Q: The target is a siderophore-interacting protein from the Pseudomonas syringae group, possibly a single domain of it.

Target sequence: TCGTWTWAVRDMFDSYLLIGDETAIPAIARRLEALPANRAALVVVEVANPQEQQVFFSAAQVDVIWIVRGEQNLLDVTRRLEMPEGKLYAWVATESALSRKLRRVLLDEFGLEEEFVKAAGYWKLDSTEE

Starting minibinder: PYNFPYERSYYERDGKRYTVIEIYYDGRYYYVEIEEDGDFFIPTARPAGPLPPRIYIFIDRVIDELWLARR

In silico complex, binder last:
């Protein structure tokens, strides 16, 4: 069930990069809560305003970078990241077009393997259609 | 985890796989369609807009399953 993914991902990697926005916070929180103490995670979360910032709970070593939309650019911040050491798993969940761009940065600029990058577009920036 | 009833089905269109999930949660039905576009996943939900946190967690886990199945 919900525990099966964790052995394949959680047990294979030393460190984790989690990139998301408000829609991703519940999943990010769950993933961090599931990490054991001997792991490291770098978390980058873009939110509309600082009031959406929150404390994450984890046994692991977690560093969180909060980005306020309009003040900093998530793509630019990602390009400047100092990646956690060890075998790294990257997880991305933001707006569809942005997630695609973030995935390209991780693959092309940081050289991560496709098998170690999971990217999803949790929503699409196009409110004019409805 | 998965503490609510759901139904899951699949279809393909134009060379892309779609996973369709009907979820009954907190007295309401949610319909989630996950489009696979190469190695990229695009969940779309009805009703649109912010979903309950537990549904975002559920979507993440389904995407994990789909991701791992490709390996």
């Amino acid at each position: 069930t919900c525990g099966t993914w964790t052995w394949a991902v959680r047990d294979m990697f030393d460190s984790y990069l989690l990139i998301g926005d408000e829609t991703a916070i519940p999943a990010i929180a769950r993933r961090l809560e599931a990490l054991p103490a001997n792991r490291a995670a770098l978390v980058v979360v873009e939110v509309a305003n600082p009031q959406e910032q929150q404390v994450f709970f984890s046994a692991a070593q977690v560093d969180v970078i909060w980005i306020v939309r309009g003040e900093q650019n998530l793509l630019d911040v990602t390009r400047r990241l100092e990646m956690p050491e060890g075998k790294l798993y990257a997880w991305v969940a933001t707006e569809s077009a942005l997630s695609r761009k973030l995935r390209r940065v991780l693959l092309d600029e940081f050289g991560l393997e496709e098998e170690f990058v999971k990217a999803a577009g949790y929503w699409k920036l196009d409110s004019t259609e409805e | 985890p998965y503490n609510f009833p759901y139904e899951r089905s699949y279809y393909e269109r134009d060379g892309k796989r779609y996973t369709v999930i009907e979820i009954y949660y907190d007295g309401r039905y949610y319909y989630v369609e996950i489009e696979e576009d190469g190695d990229f996943f695009i969940p779309t939900a009805r009703p649109a807009g912010p979903l309950p946190p537990r549904i975002y967690i559920f979507i993440d886990r389904v995407i994990d399953e789909l991701w791992l199945a490709r390996r």

All structures and binding outcomes here are computed, not measured.

What does I42L/R61Y do to the binder?

A: It is predicted to boost binding greatly and becomes the reference. In the binder's helix, R61 lies near the target's R30, another positive charge. Tyrosine removes that likely repulsion, hydrogen-bonds to target T1 and rests against C2, G3 and T6. On the binder's fourth strand, L42 sits closer against target G121 than isoleucine does. Either mutation could contribute.

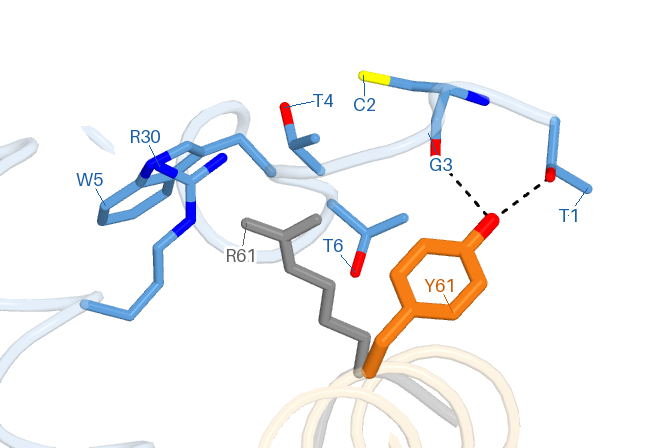
R61Y near target T1, C2, G3, T6 and R30, with the old side chain gray, the new one orange and target residues blue. In every panel, a dashed line is a polar contact in that particular model; some don't hold up in repeat predictions, and the text doesn't count them.

Q: How does P1E/P43I/A48S/I57E fare?

A: Predicted affinity falls sharply. Binder loop positions 1 and 48 have little or no target contact, while I43, on the fourth strand, gains a backbone hydrogen bond to target G121. In the helix, E57 puts a charge against the target's nonpolar P26, a possible cost, though the contacts single out no cause.

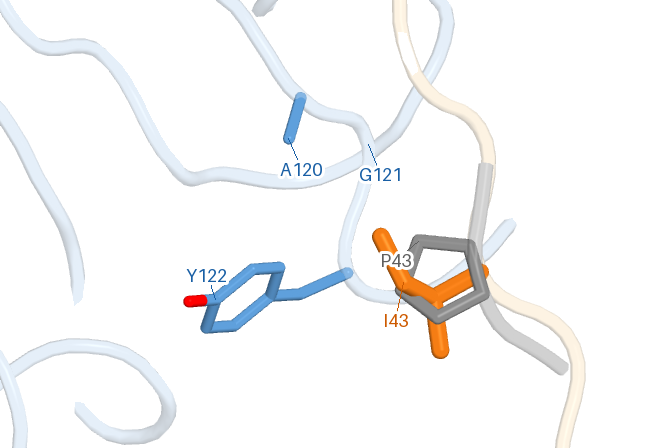
P43I beside target A120, G121 and Y122.

Q: What about P1E/F40I/L42I/Y56F?

A: This candidate is a far poorer predicted binder, with no reliable placement on the target. In the reference, the fourth strand's F40 nestles among target S96, S99, R100 and A119 through G121, while the helix's Y56 meets target T23 and Y122. Isoleucine may fill the F40 site poorly, but the mutations cannot be separated.

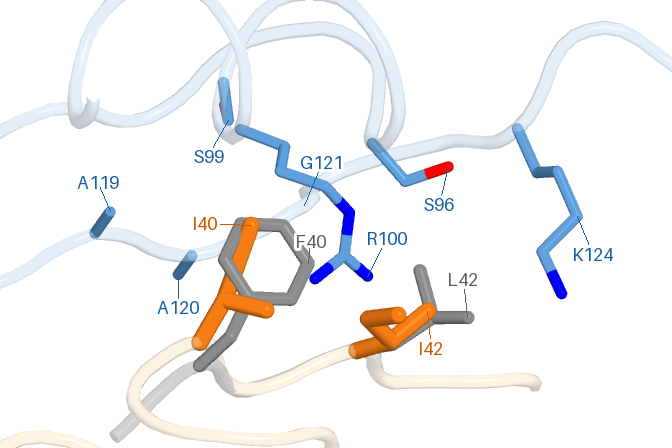
F40I/L42I among target S96, S99, R100 and A119 through G121.

Q: And P43W/A48N/P53S/R71H?

A: It is much less likely to bind, by the model, and its position is uncertain. The mutations replace binder residues touching target G121 and Y122 (P43), P26 (P53) and E115 (R71). Tryptophan's bulk or the loss of arginine's charge could matter.

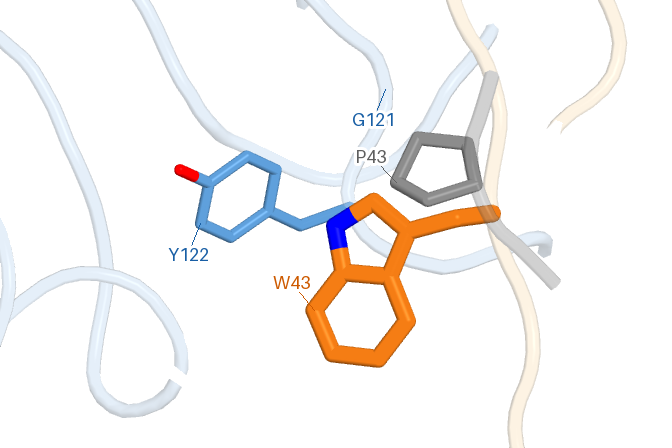
P43W beside target G121 and Y122.

Q: What follows from F41I/P43N/D60W/W67N?

A: The modelled interface deteriorates severely, leaving no trustworthy pose. The reference's F41 pairs its backbone with target A119 and G121. In its helix, D60 forms salt bridges with target R31 and K118, and W67 lies against target Y89 and K118. Removing both the charge and that broad ring plausibly weakens the helix's hold.

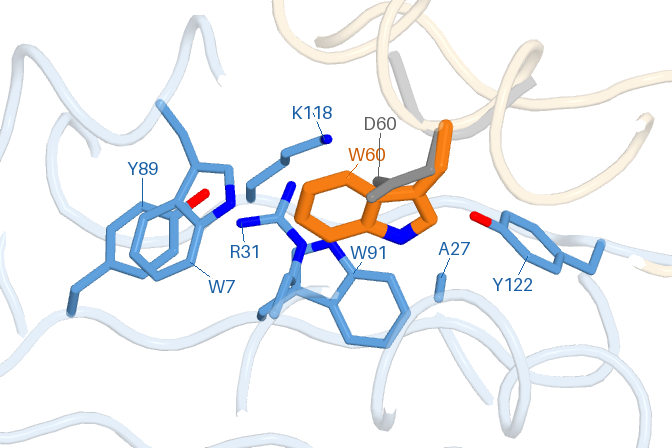
D60W, overlaid on the reference pose, near target R31, W91 and K118.

Q: How about P1E/D60E?

A: Predicted affinity drops steeply, and no dependable pose emerges. Binder P1 has no steady contact, so suspicion falls on D60. Glutamate keeps the charge but is one carbon longer, which may upset the salt bridges and a hydrogen bond to target W91.

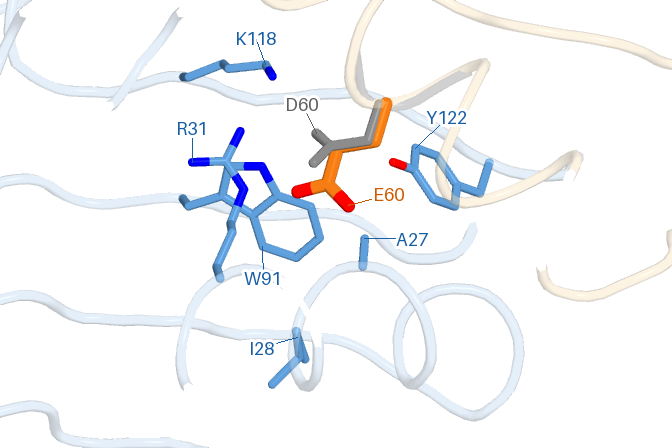
D60E, overlaid on the reference pose, near target A27, R31, W91 and K118.

Q: What happens with I21L/P43V/Y61D/D64E?

A: Predicted affinity rises substantially, and this candidate becomes the reference. Binder D61 trades tyrosine's contacts for a salt bridge with target R30 and a hydrogen bond to W5. Valine, unlike proline, has a backbone NH, and V43 gains a backbone hydrogen bond to target G121. E64 keeps the bridge to target R31 but loses K118, while L21, on the second strand, makes no steady contact.

Elsewhere, binder D60 now bridges target R30 and R31 but loses its W91 bond, and binder W67 hydrogen-bonds to target Y89. Charge matching and strand pairing are plausible reasons for the gain, though no mutation is isolated.

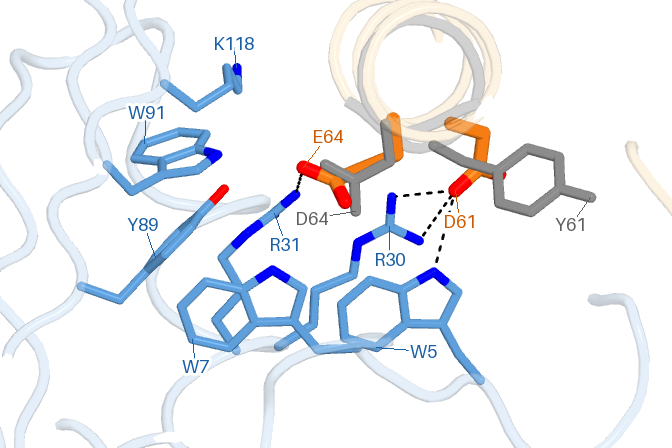
D64E/Y61D near target W5, R30, R31 and K118.

Q: What does D39E/F41Y/Y56N/E64V do?

A: It is predicted to diminish binding greatly, and the model cannot place it with confidence. Valine cannot form E64's salt bridge with target R31, and asparagine lacks the ring Y56 sets against target T23 and Y122. Lengthening D39, in a binder loop, might also disturb its bridge to target R103.

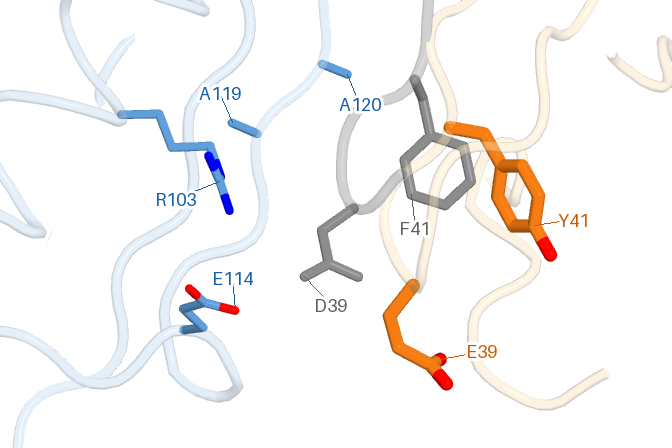
D39E/F41Y, overlaid on the reference pose, near target R103, E114, A119 and A120.

Q: And P1Q/L42I/R54Y/E64D?

A: The result is a much poorer predicted binder. Its D64 still bridges target R31, Q1 and I42 only graze the target, and Y54, in the helix, has no steady contact. Binder D60 gains a hydrogen bond to target Y122 but loses its bridge to R30, which may contribute to the decline.

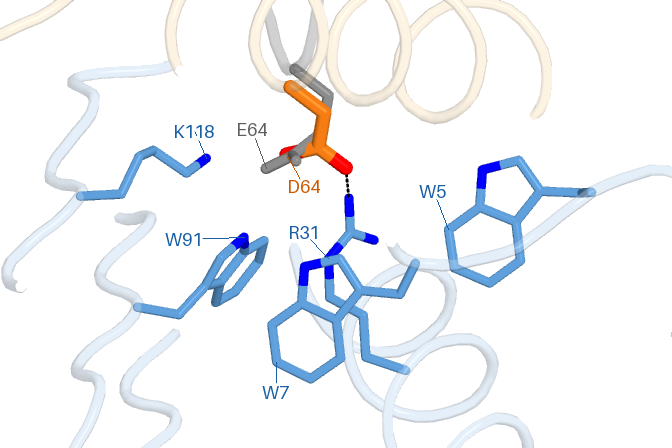
E64D near target R31, W91 and K118.

Q: How does F41Y/P53A compare?

A: Predicted affinity falls a long way. Binder Y41 keeps the backbone bonds to target A119 and G121, and A53, like proline, only brushes target P26. Farther off, binder W67 loses its hydrogen bond to target Y89 and its contact with V117. The local contacts do not explain the drop.

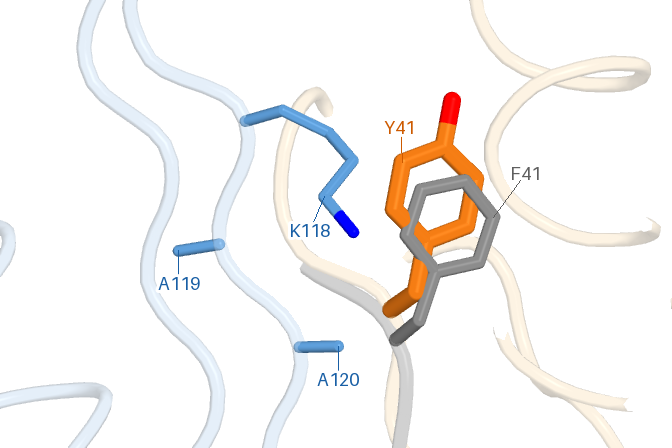
F41Y beside target K118, A119 and A120.

Q: What about F41Y/G49P?

A: The modelled interface deteriorates markedly. Strand pairing survives, and P49, in a binder loop, adds contact with target W123. Binder W67 again loses its bond to target Y89, although how these mutations would cause that is unclear.

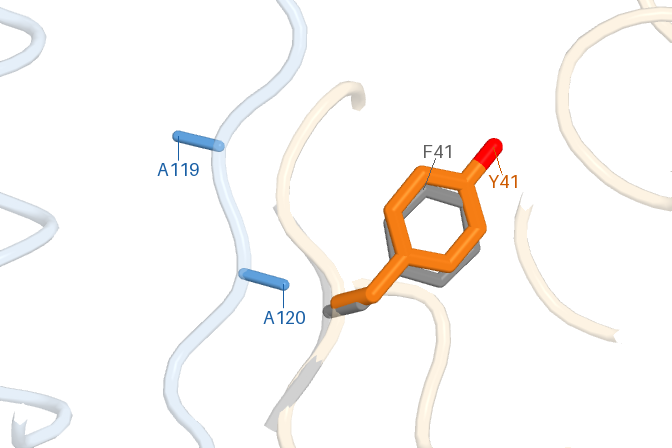
F41Y beside target A119 and A120.

Q: What comes of Y24I/P53A?

A: Predicted binding is about unchanged, and the reference stays. Binder position 24, on the second strand, has no steady target contact with either side chain, and A53 remains at the fringe of target P26. This suggests that P53A alone does not explain the drop with F41Y/P53A.

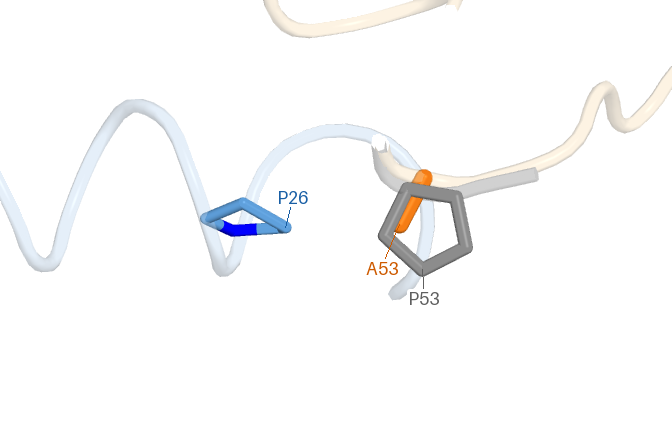
P53A beside target P26.

Q: And F41Y/L42T?

A: Predicted affinity holds roughly level, so the reference is kept. Binder Y41 preserves the strand pairing, and T42's hydroxyl hydrogen-bonds to target S96, which leucine only skims. That bond might offset a cost of tyrosine, or tyrosine's effect may depend on the accompanying mutation.

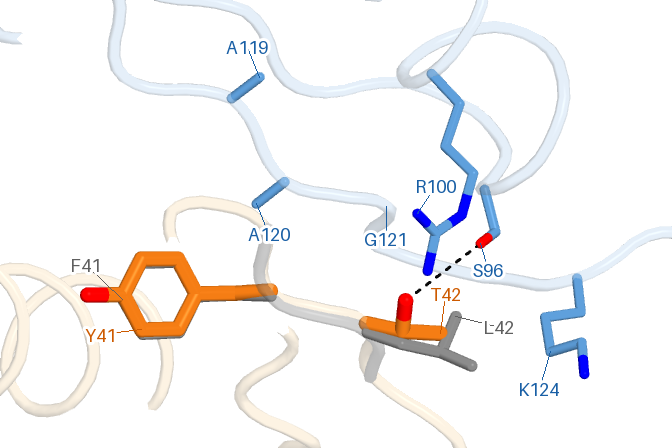
F41Y/L42T near target S96, A119, A120 and G121.

Q: What does D60E/I63M do?

A: It makes binding far less likely, by the model, and the pose shifts. Binder E60 exchanges the bridges to target R30 and R31 for one to K118 and a hydrogen bond to Y122. Nearby in the helix, M63 has only glancing contact with target K118, where isoleucine sits snugly. Both candidates carrying D60E fare badly, suggesting that the shorter acid fits better.

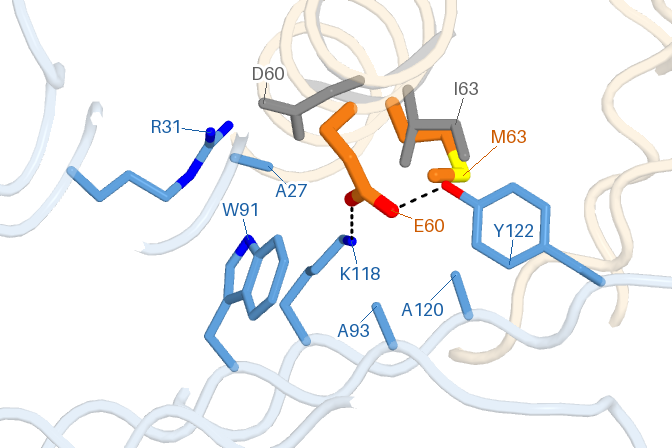
D60E/I63M near target R31, W91, K118 and Y122.

Q: How does F40S/V43Y fare?

A: It is predicted to diminish binding sharply, and the binder shifts. Small, polar S40 gives up nearly all of phenylalanine's contacts, just grazing target R103 and A119. Binder Y43 adds a backbone bond to target W123, but the helix loses hydrogen bonds to target W5 and Y89. The vacated F40 site is a likely contributor.

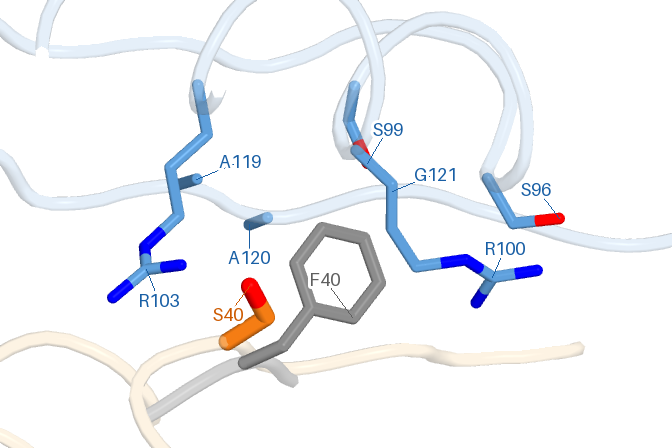
F40S near target S96, S99, R100, R103 and A119 through G121.

Q: What about F40L/V43L/P53F/E64K?

A: Predicted affinity falls heavily, with no credible pose. Leucine lacks F40's flat ring, and K64 would put a positive charge where the reference bridges target R31. Either could hurt, as could the added bulk at binder positions 43 and 53.

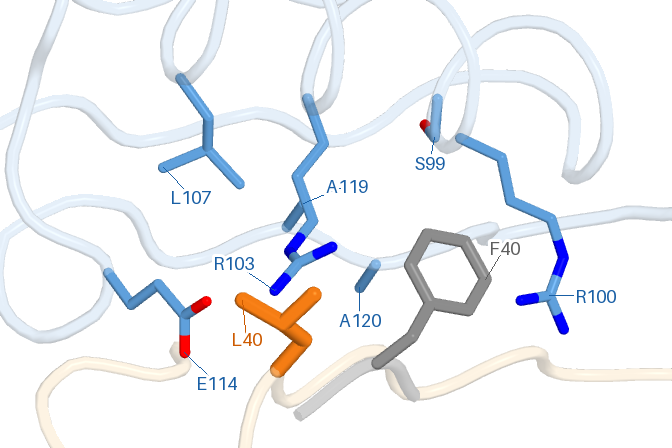
F40L, overlaid on the reference pose, near target S99, R100, R103, A119 and A120.

Q: And F41H/Y56L/I57E/E64I?

A: The modelled interface deteriorates drastically. The binder moves, and none of the mutated residues keeps steady target contact. Gone are F41's strand pairing, the helix's nonpolar contacts with target T23, P26 and Y122, and E64's bridge to target R31. Disturbing strand and helix together may leave too little to hold the pose.

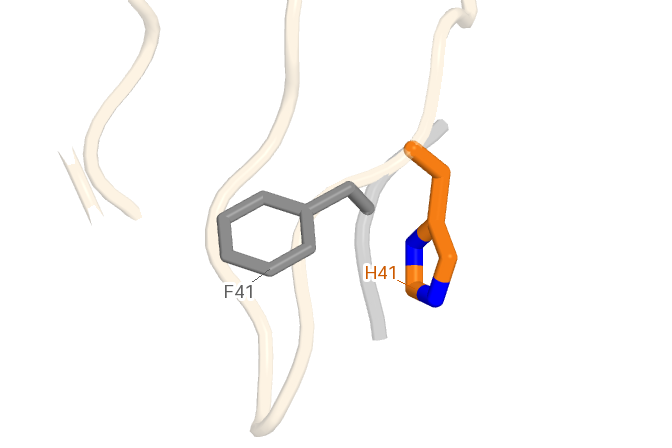
F41H, with the old binder overlaid on the new pose and no target residue close enough to draw.

Q: Which design is best overall?

A: The I21L/P43V/Y61D/D64E candidate, which also inherits I42L. It differs from the start by I21L/I42L/P43V/R61D/D64E and is a far better predicted binder, with a confidently modelled interface.

Final sequence: PYNFPYERSYYERDGKRYTVLEIYYDGRYYYVEIEEDGDFFLVTARPAGPLPPRIYIFIDDVIEELWLARR

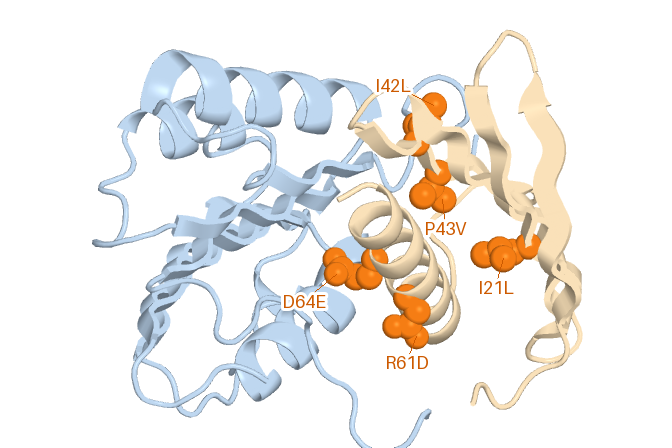
The final complex, with the target pale blue, the binder pale orange and side chains that differ from the start as orange spheres.

Q: What does this target want from a binder?

A: The predictions favor a strand that pairs with target A119 and G121, here through binder F41 and V43, alongside a large aromatic side chain, F40, lying among target S96, S99 and R100. They also favor acids facing the target's arginines: binder D37 at R100, D39 at R103, and D60, D61 and E64 at R30 and R31. Around those charges, the helix supplies largely nonpolar surfaces, with Y56 against target T23 and Y122, I57 against P26, I63 against K118, and W67 against V117 and K118 while hydrogen-bonding to Y89.

The predictions argue against shrinking binder F40, lengthening D60, making position 57 acidic, or putting positive charge at 61 or 64. Tyrosine at 41 offers no predicted gain. Since every candidate combines mutations, these preferences are inferences rather than isolated effects.